The target is a STAS domain-containing protein.

Target sequence: MSEHALERINGVSWPPPSDHAHLYAGAGLLLVELRGDIDLAAVLHVHPWLDSVAALPARLYIVDLRPTTFIDSNGLGMVLRFRERVGRADMDFGLLCTRHTHRLLRAHGAWDVLSPAATLGEVLAGRRRRSAR

Starting nanobody, numbered sequentially along the chain: QVQLQESGGGLVQPGGSLRLSCAASGDISSYHIMGWYRQSPGKQRELVATIFRDGSTSHVYSVKGRFTISRENAKNAWYLQMNSLKPEDTGVYYCHAFRSPSNQSWGQGTQVTVSS

Folding the sequences together gives this model.
Amino acid sequence: MSEHALERINGVSWPPPSDHAHLYAGAGLLLVELRGDIDLAAVLHVHPWLDSVAALPARLYIVDLRPTTFIDSNGLGMVLRFRERVGRADMDFGLLCTRHTHRLLRAHGAWDVLSPAATLGEVLAGRRRRSAR
Amino acid sequence: QVQLQESGGGLVQPGGSLRLSCAASGDISSYHIMGWYRQSPGKQRELVATIFRDGSTSHVYSVKGRFTISRENAKNAWYLQMNSLKPEDTGVYYCHAFRSPSNQSWGQGTQVTVSS
Repeated sequence: MSEHALERINGVSWPPPSDHAHLYAGAGLLLVELRGDIDLAAVLHVHPWLDSVAALPARLYIVDLRPTTFIDSNGLGMVLRFRERVGRADMDFGLLCTRHTHRLLRAHGAWDVLSPAATLGEVLAGRRRRSAR
Repeated sequence: QVQLQESGGGLVQPGGSLRLSCAASGDISSYHIMGWYRQSPGKQRELVATIFRDGSTSHVYSVKGRFTISRENAKNAWYLQMNSLKPEDTGVYYCHAFRSPSNQSWGQGTQVTVSS
């Protein structure tokens, strides 16, 4: 499956989360793309928007951290809260990140909870094995 | 915002089938997400199945292989085909349409009862 198949959802009436977050839909999933510096200032704007996203009718949510230039413990905390909210609704969660985020994930003990992957294909391969049970 | 109306619910025996329909009052081709939720007695409303604007679908694990969501843009409608029904599928089924966080619509619900 190609990431190029996903359509960006434009929230004209939505309080905009700035350029820090974009929502994409398609291929059976929702993808939240986080971009730029994801620190406390960004979290203040993005967090309420993520609460709205978690309420959407999707079975699989993906948070994509690959376009971030920086993410700190506030940004990671926001992602963990989003994952927890999605998990309460019995929905699947996946995380995309690059290697430079791995240290933060391990330092916060978040590696196993978030199960990071490098590509969308890796996230979907893991989900396929779970669904086959 | 479009208005949504479910139909096709009813009483059916275990192993039976039902087809739910959601009719929209206007054009749904610009909506990104259309879905079905259900609410069983004493439980929270839960997602059942989703169809995206690109035609892709997803289903929760408990209904995968038994339920199929589909969409018919020409009729401004989407459907839930429910096969191999079980008593635990009993509940009120709601359709939902999403264009943006501020432009969402819900139907009024249709009762599905699976009982011998």

Every complex described here is a computed model, and every binding outcome is a prediction rather than a measurement.

## Round 1: I33K/S58N

The binder mutations I33K in CDR1 and S58N in CDR2 sharply reduce predicted binding, leaving no reliable docked arrangement. I33 originally rests against target L30 and P57, while S58 only grazes target G28 and R59. A charge on that nonpolar patch is a plausible cause, although the two mutations are not separated. The starting sequence remains the working design.

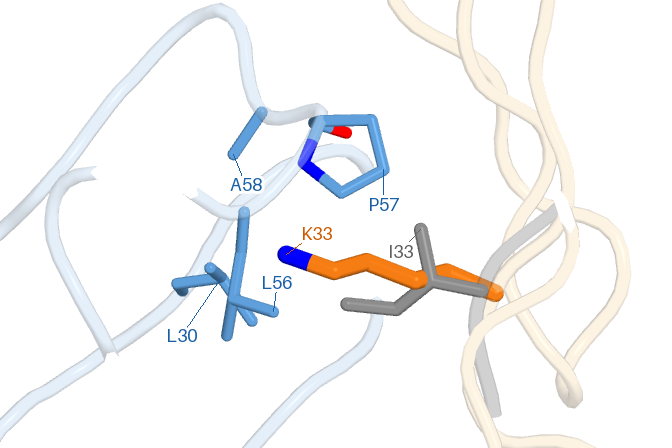
I33K laid onto the earlier pose near target L30, L56, P57 and A58, with the old side chain gray, the new one orange and target residues blue. Throughout, dashed lines are the polar contacts of just the one model drawn; a bond that most other predictions lack is treated as absent in the text.

## Round 2: D54G/H96Y

With D54G in CDR2 and H96Y in CDR3, predicted binding is greatly reduced, and the complex cannot be modeled with confidence. Binder D54 lies against target G26 and hydrogen-bonds to the backbone of A27; binder H96 touches target P57. Glycine removes a polar side chain and loosens the loop, while tyrosine needs more room than histidine. Either could be responsible, and neither is kept.

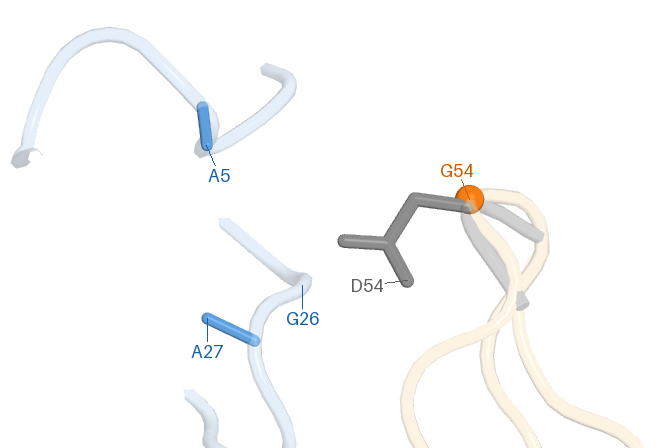
D54G laid onto the earlier pose, with target A5, G26 and A27.

## Round 3: R53G/F98Y

Pairing R53G in CDR2 with F98Y in CDR3 also reduces predicted binding severely, with no dependable pose. Glycine cannot make the salt bridge that R53 forms with target E7, and tyrosine adds a hydroxyl to a ring that packs against target I9 and L56. Both are plausible costs, and the pair is discarded.

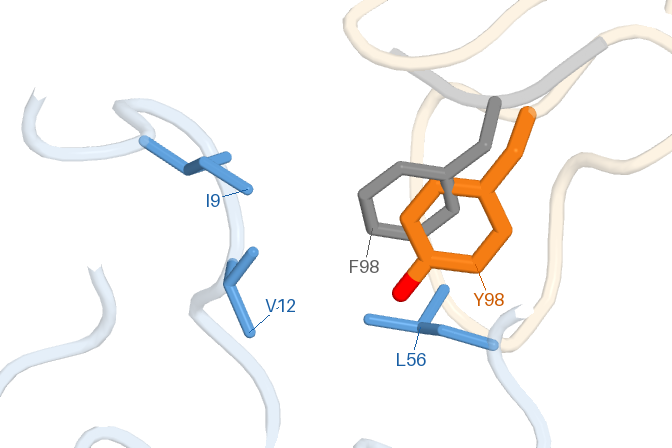
F98Y with target I9, V12 and L56.

## Round 4: S56M/R99K

S56M in CDR2 and R99K in CDR3 leave predicted binding much reduced and the docking uncertain. Binder S56 hydrogen-bonds to the backbone of target A27 and G28, a role that methionine's long, nonpolar side chain fills poorly. Binder R99 merely brushes target I9, and lysine preserves its charge. Suspicion therefore falls on S56M, without proof, and the working design stands.

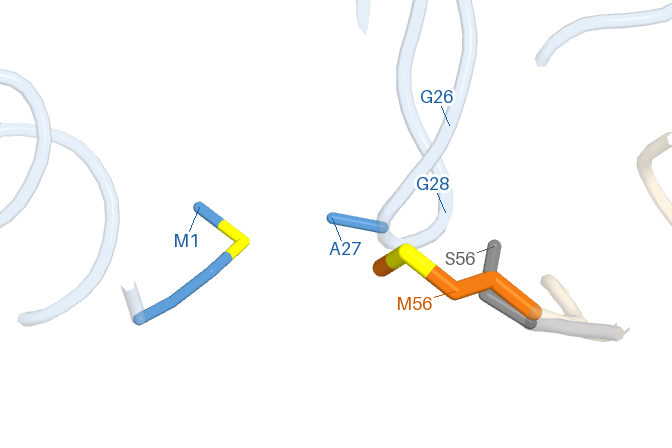
S56M laid onto the earlier pose, with target M1, G26, A27 and G28.

## Round 5: S58P

Predicted binding is essentially unchanged by S58P in CDR2. Proline packs against target G28 and R59, which serine hardly reaches, and binder F52, F98 and P101 pick up target A58, L23 and W49, respectively. Meanwhile, framework Y37 loses target P57, and framework L47 loses target A58 and M91. The gains and losses may cancel, and serine stays.

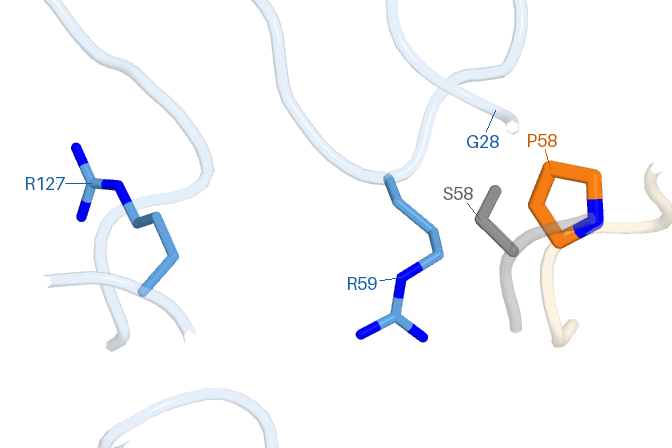
S58P with target G28, R59 and R127.

## Round 6: I33L

I33L in CDR1 greatly improves predicted binding. The side chain keeps its contact with target P57 but trades L30 for L56, and binder F98 exchanges target I9 for W14. Leucine has the same volume as isoleucine but branches one carbon farther from the backbone, so the gain probably comes from a better-fitting shape on this hydrophobic patch. This variant becomes the working design.

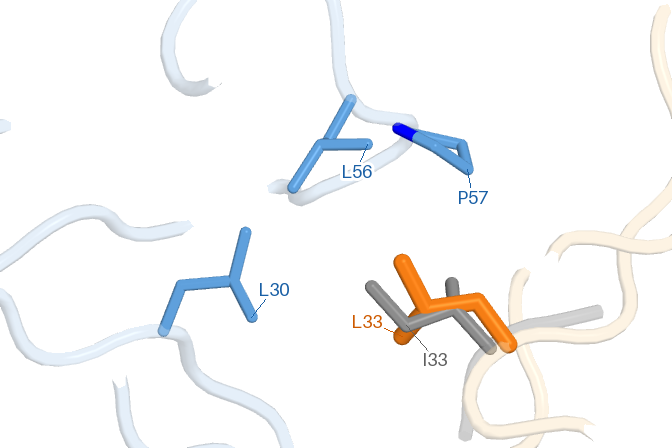
I33L with target L30, L56 and P57.

## Round 7: F52L/D54F

Two CDR2 mutations, F52L and D54F, reduce predicted binding so much that no credible pose emerges. Binder F52 spreads across target A25, G26, G28 and L29, where the glycines leave backbone exposed to a flat ring. Leucine offers less surface, and phenylalanine at position 54 cannot reproduce the aspartate's hydrogen bond to target A27. Both may contribute, and the pair is dropped.

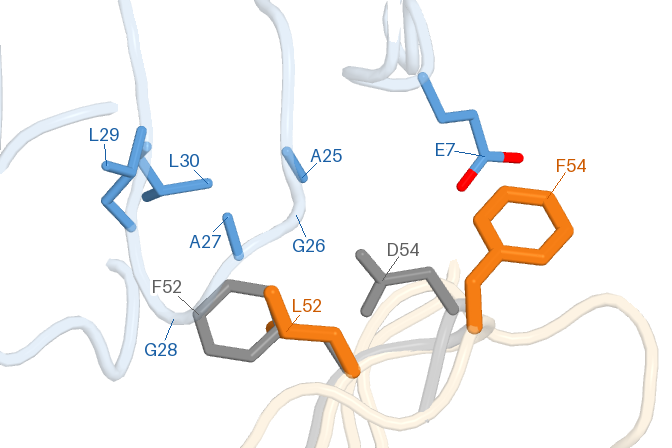
F52L/D54F laid onto the earlier pose, with target E7 and A25 through L30.

## Round 8: F52Y

F52Y alone greatly reduces predicted binding, again without a trustworthy pose. It adds only a hydroxyl to the ring that covers target A25, G26, G28 and L29. A buried hydroxyl needs both space and a hydrogen-bond partner, which it may lack in this version of the binder, but there are no reliable new contacts to confirm that. The working design keeps F52.

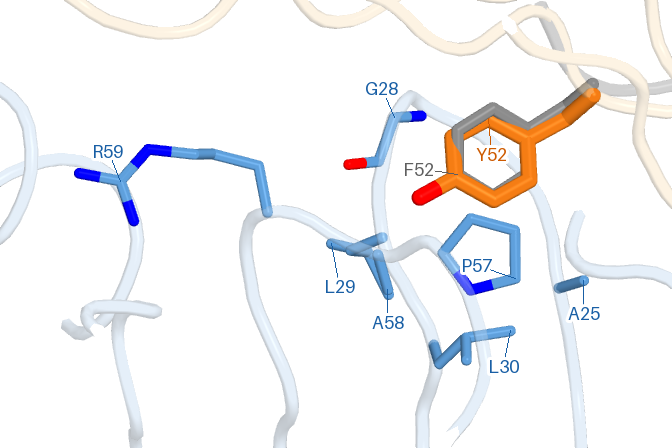
F52Y laid onto the earlier pose, with target A25, G28, L29, L30, P57, A58 and R59.

## Round 9: S100N/P101F

Predicted binding is improved by the adjacent CDR3 mutations S100N/P101F. Both original residues lean on target W14. Now N100 lightly skirts the target loop from I9 to V12, while F101 reaches the helix residues W49, S52 and V53 and the nearby L56. Binder L33 also recovers target L30, and F98 returns from W14 to I9.

A large aromatic group covering a mostly hydrophobic surface is an attractive explanation, but the asparagine's share is unknown. Both mutations enter the working design.

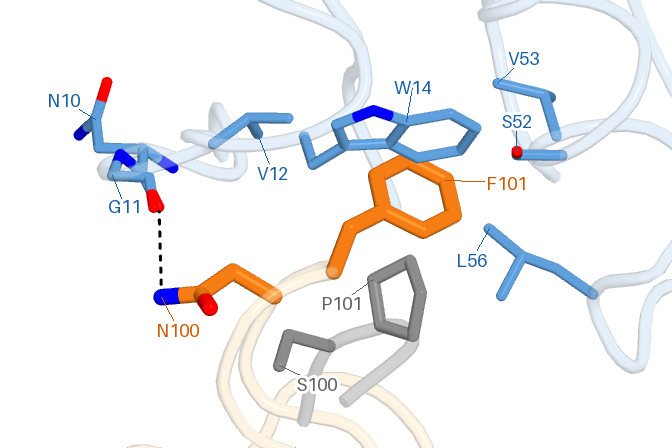
S100N/P101F with target N10, G11, V12, W14, S52, V53 and L56.

## Round 10: H32W/H59W

Introducing H32W in CDR1 and H59W in CDR2 reduces predicted binding. Binder W32 extends the histidine's contact with target I9 to E7 and R8, whereas binder W59, like its predecessor, scarcely meets target R59. Binder F52 loses target G26. The added bulk may disturb the seating of CDR2, though the contacts give no clear cause. Both histidines stay.

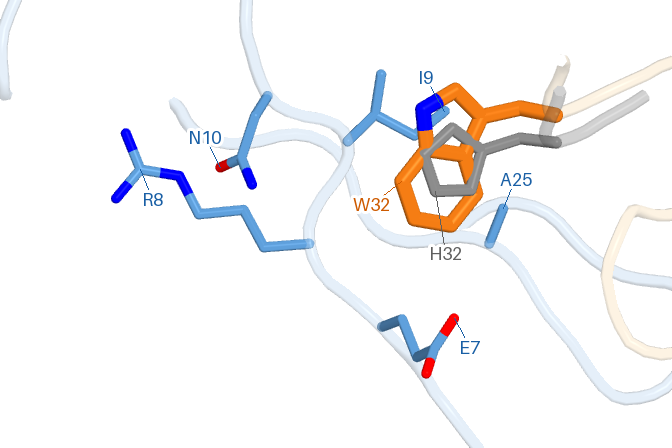
H32W with target E7, R8, I9, N10 and A25.

## Round 11: F52Y/S58P

Made together in CDR2, F52Y and S58P improve predicted binding. Y52 keeps the ring's contacts with target A25, G26, G28 and L29 and adds hydrogen bonds to the backbone of G28 and P57. Binder P58 retains target R59 and adds G28. These gains accompany the loss of L33's contacts with target L30 and P57, and of framework Y37's contact with P57.

Neither mutation helps alone in earlier rounds. Proline may shape CDR2 so that the tyrosine hydroxyl finds partners, but CDR3 has also changed since those rounds and could matter too. The pair is carried forward.

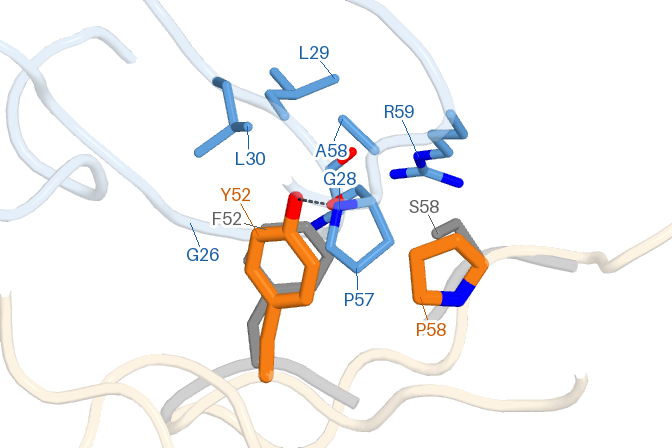
F52Y/S58P with target G26, G28, L29, L30, P57, A58 and R59.

## Round 12: S56R

S56R in CDR2 markedly reduces predicted binding. Serine sits against target A27, whereas the arginine variant docks differently, with R56 just grazing target H45. Together with round 4, this suggests that a long side chain does not fit beside the A27 loop. Serine is retained.

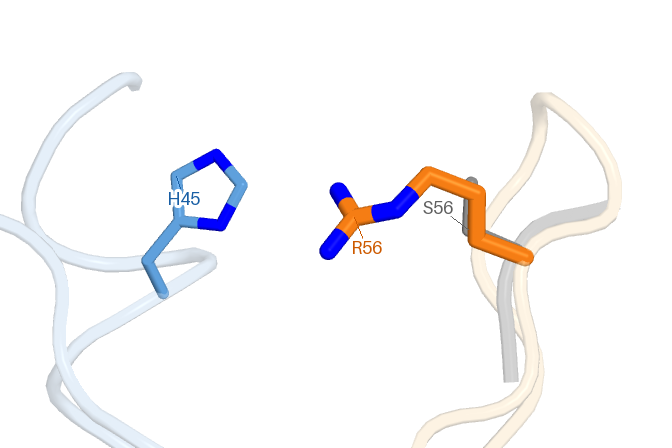
S56R near target H45, with the old binder laid onto the new pose.

## Round 13: F98W/S102Y

With F98W and S102Y in CDR3, predicted binding is again greatly reduced. The binder shifts, and position 98 leaves target I9 and L56 for L44 and H47. Binder S102 hydrogen-bonds to the backbone of target V12, but Y102 makes no lasting contact. Three other interactions disappear: Y52's hydrogen bond to target G28, P58's packing on G28 and F101's packing on target L23. The two enlarged side chains may be too much for the original site, and neither is adopted.

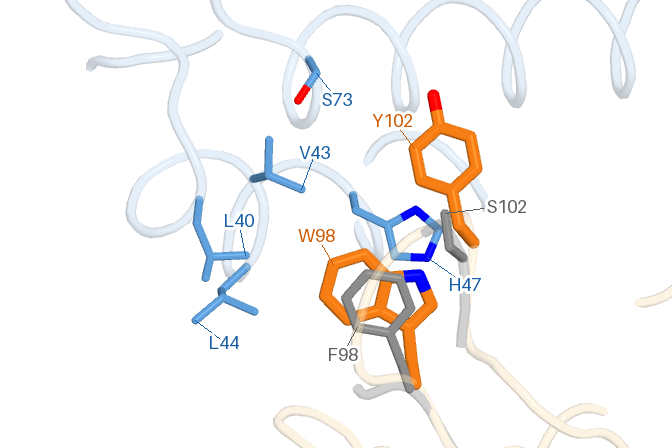
F98W/S102Y with target L40, V43, L44, H47 and S73, the old binder laid onto the new pose.

## Round 14: S102A

S102A in CDR3 leaves predicted binding about the same. Alanine packs against target V12 in place of serine's hydrogen bonds, and binder Y52 loses its bond to target G28. Those bonds therefore appear dispensable when a small residue keeps the loop close to V12. With no gain, the working design keeps S102.

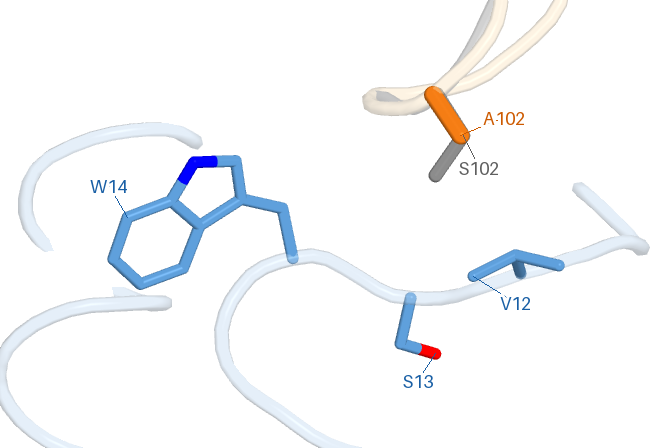
S102A with target V12, S13 and W14.

## Round 15: L33I/Y52D

Combining the CDR1 reversion L33I with Y52D in CDR2 reduces predicted binding drastically, and no convincing complex forms. The reversion undoes the favorable change of round 6, at a position that now packs on target L56. Aspartate replaces the ring covering target A25, G26, G28 and L29 with a short, charged group that is costly to bury. Both probably hurt, and both are rejected.

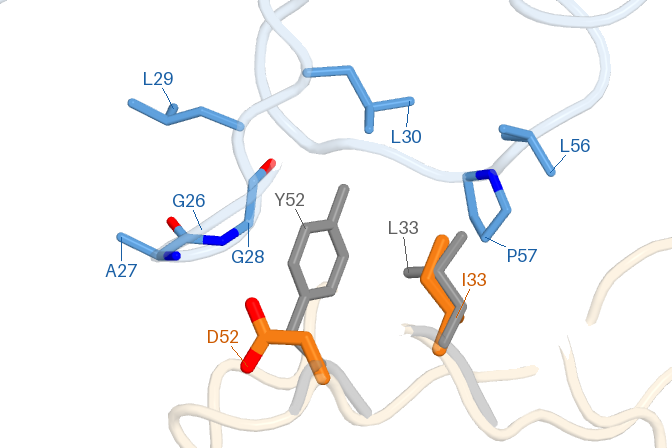
L33I/Y52D laid onto the earlier pose, with target G26 through L30, L56 and P57.

## Round 16: L33M/S102Y

Predicted binding is reduced by L33M in CDR1 with S102Y in CDR3. Methionine reaches target L30 and P57 as well as L56, but Y102 gives up the hydrogen bonds to target V12 and only brushes W14. Binder Y52 also loses its bond to target G28. Since alanine is tolerated at 102, tyrosine's bulk is a likelier problem than the missing bonds, though methionine's flexibility could also cost something. The working design is unchanged.

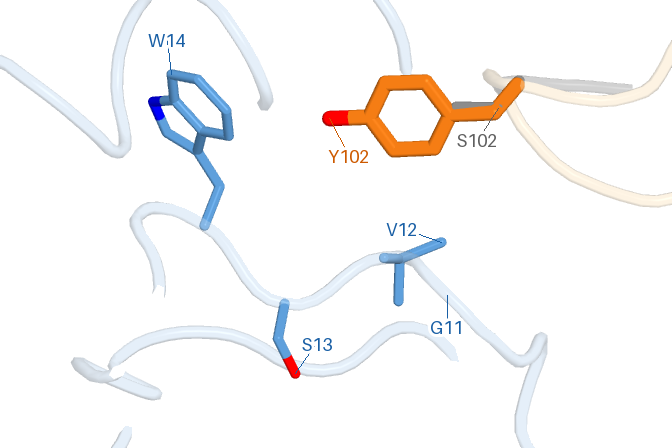
S102Y with target G11, V12, S13 and W14.

## The resulting design

The best design is the one from round 11, carrying I33L/F52Y/S58P/S100N/P101F. Its interface is modeled with confidence, and its predicted binding is greatly improved over the start.

Final sequence: QVQLQESGGGLVQPGGSLRLSCAASGDISSYHLMGWYRQSPGKQRELVATIYRDGSTPHVYSVKGRFTISRENAKNAWYLQMNSLKPEDTGVYYCHAFRNFSNQSWGQGTQVTVSS

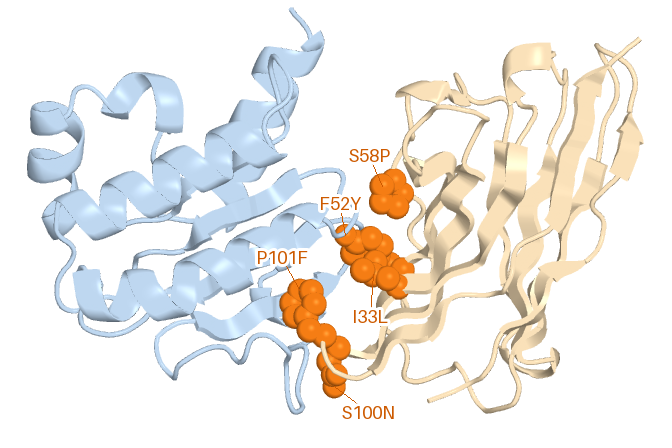
The whole final complex, with the target pale blue, the binder pale orange and side chains that differ from the start as orange spheres.

## What the target wants

The predictions favor hydrophobic side chains of the right shape around target L56: leucine at binder position 33, phenylalanine at 98 reaching to target I9, and phenylalanine at 101 spanning target S13, L23, W49, S52 and V53. The last arrives together with N100, which hydrogen-bonds to the backbone of target N10 in the final model.

Over target A25 to L29, they favor an aromatic ring at binder position 52, with tyrosine preferred only in the design that also carries P58 and the revised CDR3. Around it, binder R53 pairs with target E7, D54 bonds to the backbone of target A27, and the small S56 fits beside that same residue. Binder position 102 accepts serine or alanine against target V12.

The models disfavor long side chains at binder position 56. Mostly on the evidence of paired mutations, they also argue against charge at 33 or 52, replacing R53 or D54, and extra bulk at 98 or 102. Additional contacts alone, as with W32 and M33, do not ensure better predicted binding.